User: The target is methylated-DNA--[protein]-cysteine S-methyltransferase from Actinomycetota.

Target sequence: MRLRRRVKKDRFLFVCYEIVHGIGALVFSDKGLIGLILPYVKKEETLREVYKKFSSSVDCEITEISRDKDSLIWPLLYYFQGREVKFDYVLDLRGFTKFEEEVYKAVISVPFGELRSYKWVAETIGKSGAYRAVGNALAKNLIPIVVPCHRITSNDGRLGGWSGKEGWKRKLLELEGLRNEG

Starting minibinder: QDRSEAFSLLSRGGILPESEEEARQALLASGRYSEEEARAIARAFMPRLDRAIRHGGEFYREALAEQ

Co-folded model of the target and the binder:
Amino acid sequence: MRLRRRVKKDRFLFVCYEIVHGIGALVFSDKGLIGLILPYVKKEETLREVYKKFSSSVDCEITEISRDKDSLIWPLLYYFQGREVKFDYVLDLRGFTKFEEEVYKAVISVPFGELRSYKWVAETIGKSGAYRAVGNALAKNLIPIVVPCHRITSNDGRLGGWSGKEGWKRKLLELEGLRNEG
Amino acid sequence: QDRSEAFSLLSRGGILPESEEEARQALLASGRYSEEEARAIARAFMPRLDRAIRHGGEFYREALAEQ
């Protein structure tokens, strides 16, 4: 008789953060940060987004962090006050391809208050000409701000497309002291 | 002496104190802490905040371990 082994449940933890623009969340796995939800006006909207993006159809547990949670969000709160933060969260990128991880690592290297082009990203990862693929990878970014996809623009200085909440790319650039003049 | 509650108060509303004096004043304004308590908590808060901002990876693992 073969013993039935319980498959270890995927366990995600989240913590909400509040800023003047509303309530967002940080989402963690056992390996690190897997998600950042940009603010919604109401917490229940934020929770729906957490479940939409991170629940699986089977064996997923998502739990709000209840103790000693405030220090987890302090770097992000500091950033929202317009201050430079070198985020040191360990990222869990296991759901992404190798190409997507290379894109995210290149984007992470773009300093606060600086812009780079999609072309620059493609060249940096050794895949010159892969501009569309870079754009697709950035559209899949589940961890905005920490993976600062808002710092990637088209060569003509236009904001370009963005997969995050409408208007947030502009807000993040303005927070970093970058004026949207194009 | 649950500093966790005081630290939550200092980060409530998404505006972190910029200095020990700001933290101390916020704690006093709450009406929950004496001058001595507010001073001690503010003094403990600012280095913890600085560590979280500069070394969040190490710090966040400690915070998650308390779950």
């Amino acid at each position: 008789m073969r013993l039935r082994r319980r498959v270890k449940k995927d366990r995600f933890l989240f913590v909400c953060y509040e800023i003047v623009h509303g309530i967002g969340a940080l989402v963690f796995s056992d390996k690190g940060l897997i998600g950042l939800i940009l603010p919604y006006v109401k917490k229940e909207e934020t929770l729906r987004e957490v479940y939409k993006k991170f629940s699986s159809s089977v064996d997923c547990e998502i739990t709000e962090i209840s103790r000693d949670k405030d220090s987890l969000i302090w770097p992000l709160l500091y950033y929202f006050q317009g201050r430079e933060v070198k985020f040191d969260y360990v990222l869990d990128l296991r759901g992404f391809t190798k190409f997507e991880e290379e894109v995210y690592k290149a984007v992470i290297s773009v300093p606060f208050g600086e812009l780079r082009s999609y072309k620059w990203v493609a060249e940096t990862i050794g895949k010159s000409g892969a501009y569309r693929a870079v754009g697709n990878a950035l559209a899949k970014n589940l961890i905005p701000i920490v993976v600062p996809c808002h710092r990637i623009t088209s060569n003509d200085g236009r904001l370009g497309g963005w997969s995050g909440k409408e208007g947030w790319k502009r807000k993040l650039l303005e927070l970093e002291g970058l004026r949207n003049e194009g | 002496q649950d500093r966790s509650e005081a630290f939550s108060l200092l980060s409530r509303g998404g505006i972190l104190p910029e200095s020990e004096e700001e933290a101390r004043q916020a704690l006093l304004a709450s009406g929950r802490y004496s001058e001595e308590e507010a001073r001690a908590i503010a003094r403990a808060f600012m280095p913890r905040l600085d560590r979280a901002i500069r070394h969040g990876g190490e710090f966040y693992r400690e915070a998650l371990a308390e779950q």

Reply: Every structure and binding effect described here is a computational prediction, not a measurement.

User: What's the binding verdict on L16T?

Reply: Unfavorable: weaker predicted binding. The binder's loop residue Leu16 rests against the target's Trp74, Leu77 and Tyr78, and its backbone hydrogen-bonds to Gln81. Threonine loses that bond and the Trp74 contact, probably because it is too small and polar for this hydrophobic patch.

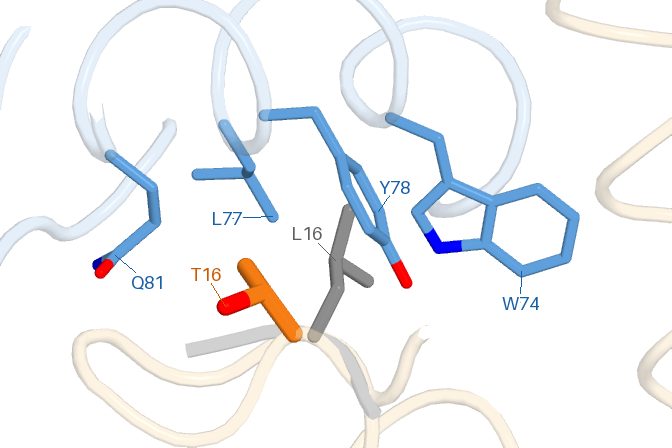
L16T beside target Trp74, Leu77, Tyr78 and Gln81, with the old side chain gray, the new one orange and target residues blue. Dashes in these pictures mark polar contacts in a single prediction; some don't hold up in repeat predictions, and the text doesn't count them.

User: How does E66N compare with the baseline?

Reply: It probably matches it. In the binder's fourth helix, Glu66 sits near the target's equally negative Asp68. Asparagine replaces that repulsion with a hydrogen bond and adds a backbone bond to target Arg67, yet brings no predicted benefit, so Glu66 stays.

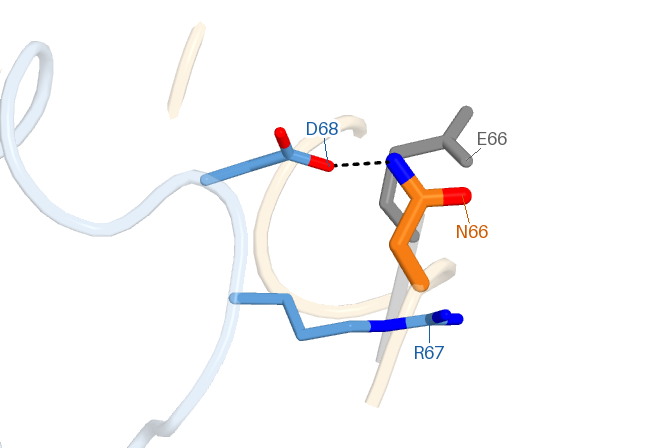
E66N with target Arg67 and Asp68.

User: Does Y60L help or hurt?

Reply: It is predicted to help, and becomes the baseline. Tyr60, in the binder's fourth helix, contacts the target's Phe28, Leu72, Tyr89 and Val90. Leucine trades Val90 for Gly32, while binder Gly56 gains a backbone hydrogen bond to target Asp88. A smaller nonpolar side chain may let the helix settle more snugly.

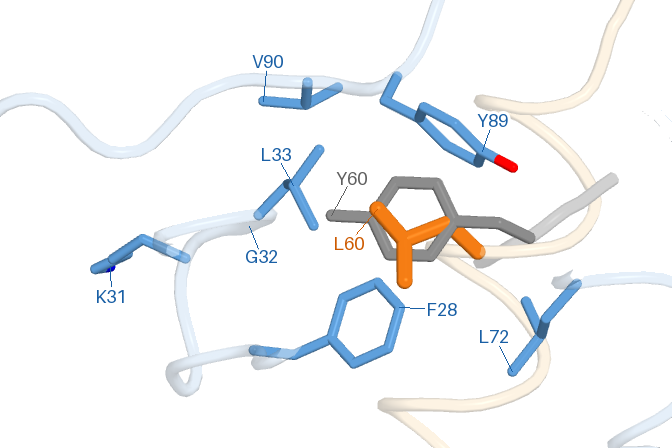
Y60L with target Phe28, Gly32, Leu72, Tyr89 and Val90.

User: Would G56P be worth keeping?

Reply: Yes, predicted binding improves, so it joins the baseline. Binder position 56 gives up its backbone bond to target Asp88, but the proline ring nestles against the target's Pro75 and Tyr89. It likely adds nonpolar surface where glycine had none, and may stiffen the start of the fourth helix.

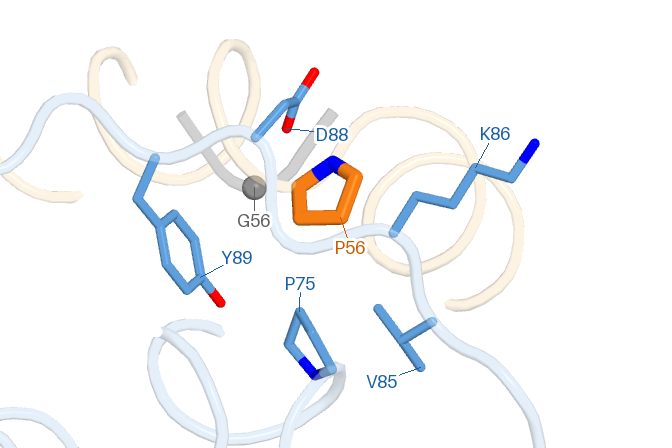
G56P with target Pro75, Asp88 and Tyr89.

User: Is L64F an improvement?

Reply: No, a large predicted regression. Leu64, in the binder's fourth helix, touches the target's Phe28 and Leu72. Phenylalanine leaves Leu72 and reaches target Arg11, Leu13, Ser29 and Asp30. Elsewhere, hydrogen bonds from binder Ser11 to target Trp74 and binder Gly57 to target Asp88 disappear, suggesting the bulky ring displaces the binder.

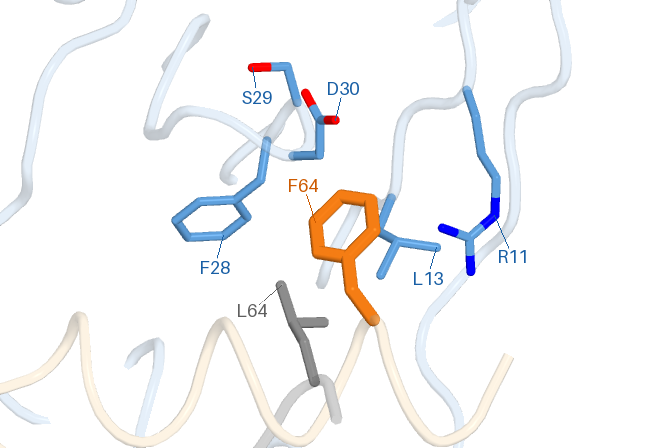
L64F with target Arg11, Leu13, Phe28, Ser29 and Asp30, the old binder overlaid on the new pose.

User: What's the verdict on L16Q+L64F+Q67M?

Reply: Unfavorable: far weaker predicted binding. The model cannot place this variant reliably, so its contacts are unknown. It repeats the costly Phe64, makes position 16 polar, and replaces the binder's terminal Gln67, which touches target Ile65. Their shares cannot be separated.

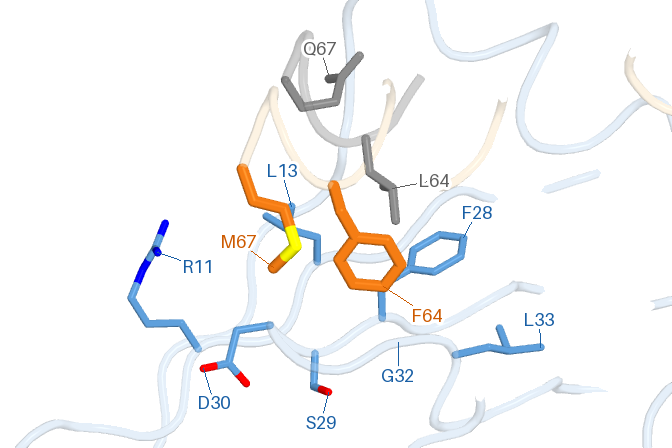
L64F and Q67M overlaid on the earlier pose, near target Arg11, Leu13 and Phe28.

User: How does L16S+R48T+L64Y compare with the baseline?

Reply: It probably falls far short, and no dependable bound structure emerges. The binder's Leu16 and third-helix Arg48 both lean on target Trp74. Shortening them may uncover that ring, while Tyr64 may crowd the interface much as phenylalanine seems to.

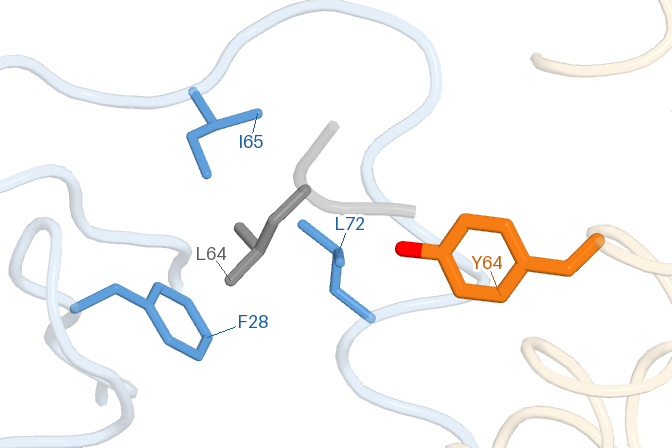
L64Y overlaid on the earlier pose, near target Phe28, Ile65 and Leu72.

User: Does F45M help or hurt?

Reply: It hurts predicted binding. Phe45, in the binder's third helix, lies against target Trp74. Methionine still reaches that ring, but binder Ser11 loses its hydrogen bond to it. A rigid aromatic may support this arrangement better than a flexible chain.

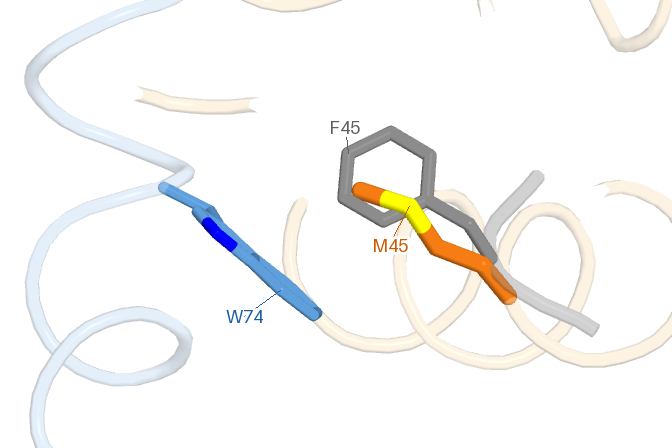
F45M with target Trp74.

User: Would R12E be worth keeping?

Reply: Not especially; predicted binding barely changes, so Arg12 stays. Neither side chain at this binder loop position keeps a lasting contact with the target, which likely explains why reversing the charge matters so little.

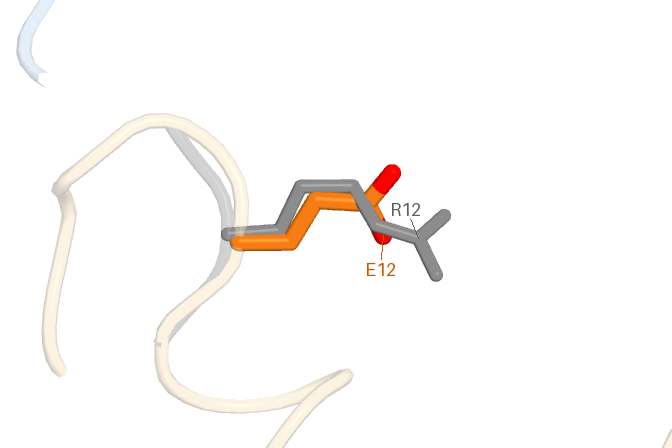
R12E, with no target residue close enough to draw.

User: Does S4N+A52I+L64F improve binding?

Reply: No, the prediction is a steep regression, with the binder's placement uncertain. In the baseline, binder Ser4 hydrogen-bonds to target Asp68, and binder Ala52 touches target Pro75. Phe64 could account for the decline by itself, so the other mutations cannot be judged.

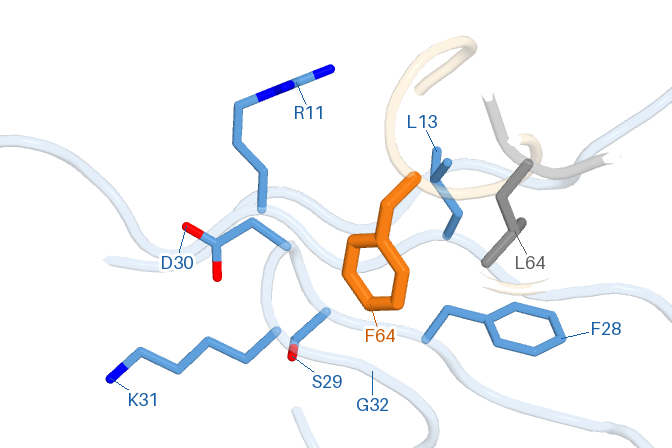
L64F overlaid on the earlier pose, near target Arg11, Leu13 and Phe28.

User: What's the verdict on G13L+F59W+A63V?

Reply: Unfavorable: much weaker modelled binding, without a trustworthy pose. The binder's Gly13 grazes target Glu18, Ile19 and Val20, its Phe59 meets Ser71 and Trp74, and its Ala63 meets Leu72. Every mutation adds bulk, so crowding is plausible, though none can be singled out.

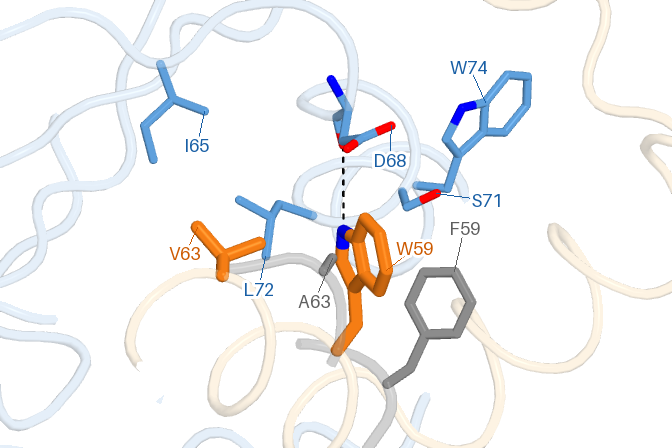
F59W and A63V with target Ser71, Leu72 and Trp74.

User: How does S11F+G13L+G57V compare with the baseline?

Reply: It probably does far worse, and its position on the target is unresolved. Phenylalanine cannot make binder Ser11's side-chain hydrogen bond to target Trp74. Replacing the binder's glycines may also cause crowding or strain, including where Gly57's backbone bonds to target Asp88.

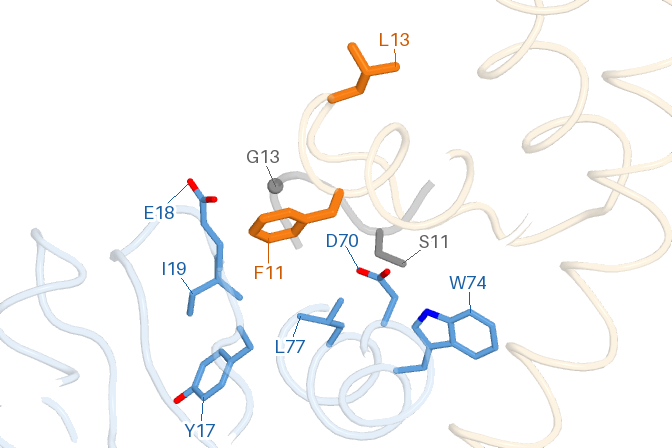
S11F and G13L overlaid on the earlier pose, near target Glu18, Ile19, Asp70 and Trp74.

User: Does P56F+F59V+Q67R help or hurt?

Reply: It hurts badly in the prediction. Binder Phe56 keeps proline's partners and adds target Leu72, Val59 withdraws from target Trp74, and Arg67 shifts toward target Arg11 and Leu13. The binder's Ser4, Ser11 and Gly57 lose their hydrogen bonds to the target, which may reflect a disturbed fit, but no single mutation is isolated.

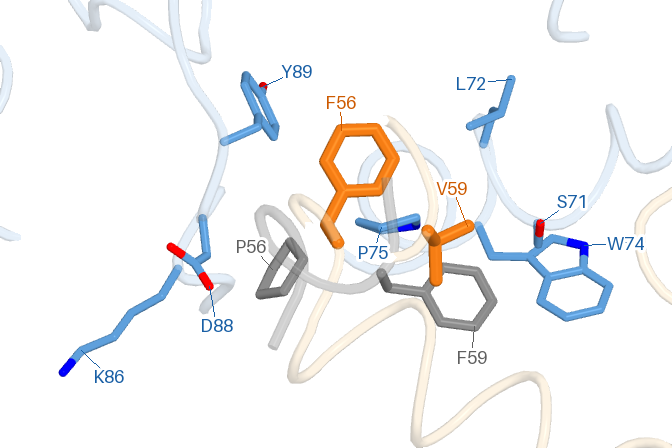
P56F and F59V with target Ser71, Leu72, Trp74, Pro75 and Tyr89.

User: Would R3Y+G57N+F59M be worth keeping?

Reply: Yes, predicted binding improves, and all three enter the baseline. Binder Asn57 keeps the backbone bond to target Asp88, lies against Asp88 and Tyr89, and hydrogen-bonds to Val90's backbone. Binder Met59 only brushes target Ser71 and Leu72, and position 3 stays clear of the target. Binder Leu60 regains target Gly32 and Leu72 as Leu64 loses contact. Asn57 is a plausible contributor, but is never tested alone.

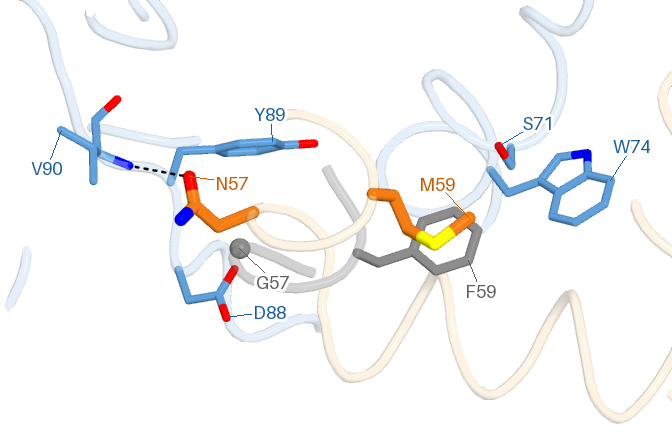
G57N and F59M with target Ser71, Trp74, Asp88, Tyr89 and Val90.

User: Is Q67H an improvement?

Reply: No; predicted binding is neither better nor worse, so Gln67 stays. Histidine keeps glutamine's contact with target Leu13, adding Ile65 and a backbone hydrogen bond to Arg11. Contacts at the binder's tip may be too mobile to matter much.

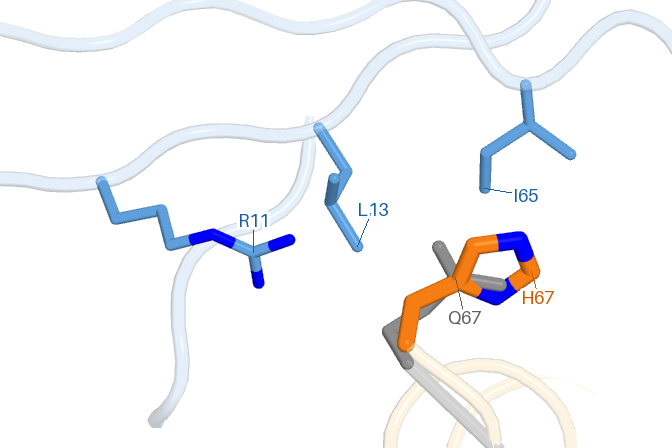
Q67H with target Arg11, Leu13 and Ile65.

User: What's the verdict on L16I?

Reply: Indifferent: no real predicted change, so Leu16 stays. Isoleucine gives up target Tyr78, which binder Glu18 now touches, but keeps Trp74, Leu77 and the backbone bond to Gln81. Alongside threonine's result, this suggests hydrophobic bulk matters more here than exact shape.

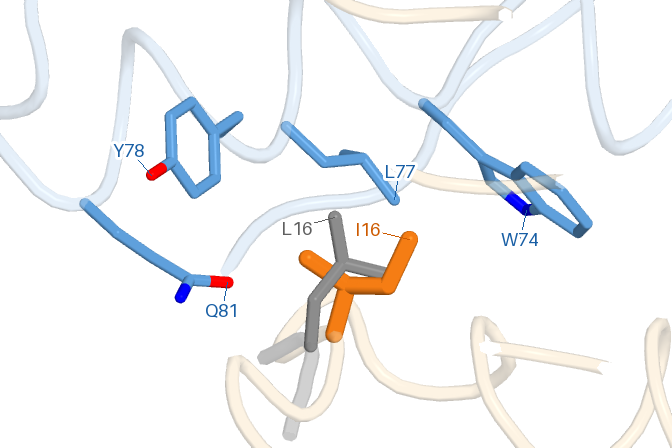
L16I with target Trp74, Leu77, Tyr78 and Gln81.

User: Which design is best overall, and what does this target want?

Reply: The best carries R3Y+G56P+G57N+F59M+Y60L and is predicted to bind far better than the starting design.

Final sequence: QDYSEAFSLLSRGGILPESEEEARQALLASGRYSEEEARAIARAFMPRLDRAIRHPNEMLREALAEQ

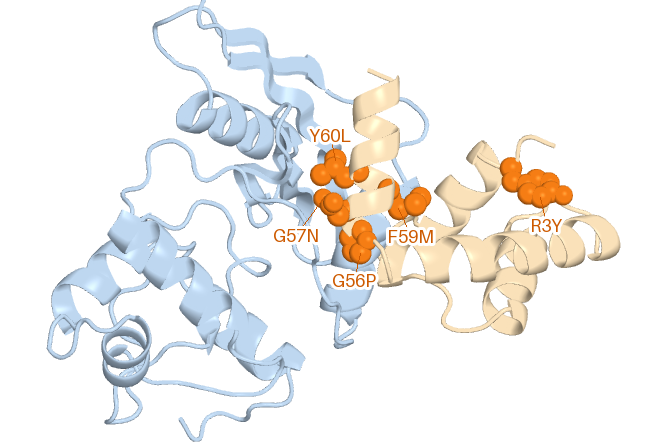
The final complex, with the target pale blue, the binder pale orange and the changed side chains as orange spheres.

The predictions favor enclosing target Trp74 with the binder's Phe7, Leu16, Phe45, Arg48, Leu49 and Ala52, plus a hydrogen bond from Ser11. Position 16 suits leucine or isoleucine, and 45 prefers phenylalanine to methionine. Polar links from binder Ser8 to target Asp70 and binder Glu18 to target Arg83 persist, though neither position is varied.

Around target Phe28, Leu72, Pro75 and Tyr89, the predictions favor compact nonpolar residues: proline at binder position 56 and leucine at 60. Asparagine at 57 appears well suited to bonding with the target's Val90 backbone.

They disfavor an aromatic ring at binder position 64, a small polar residue at 16, and enlarging several small interface residues at once. The single mutations at 12, 66 and 67 offer no predicted gain, even when they add hydrogen bonds.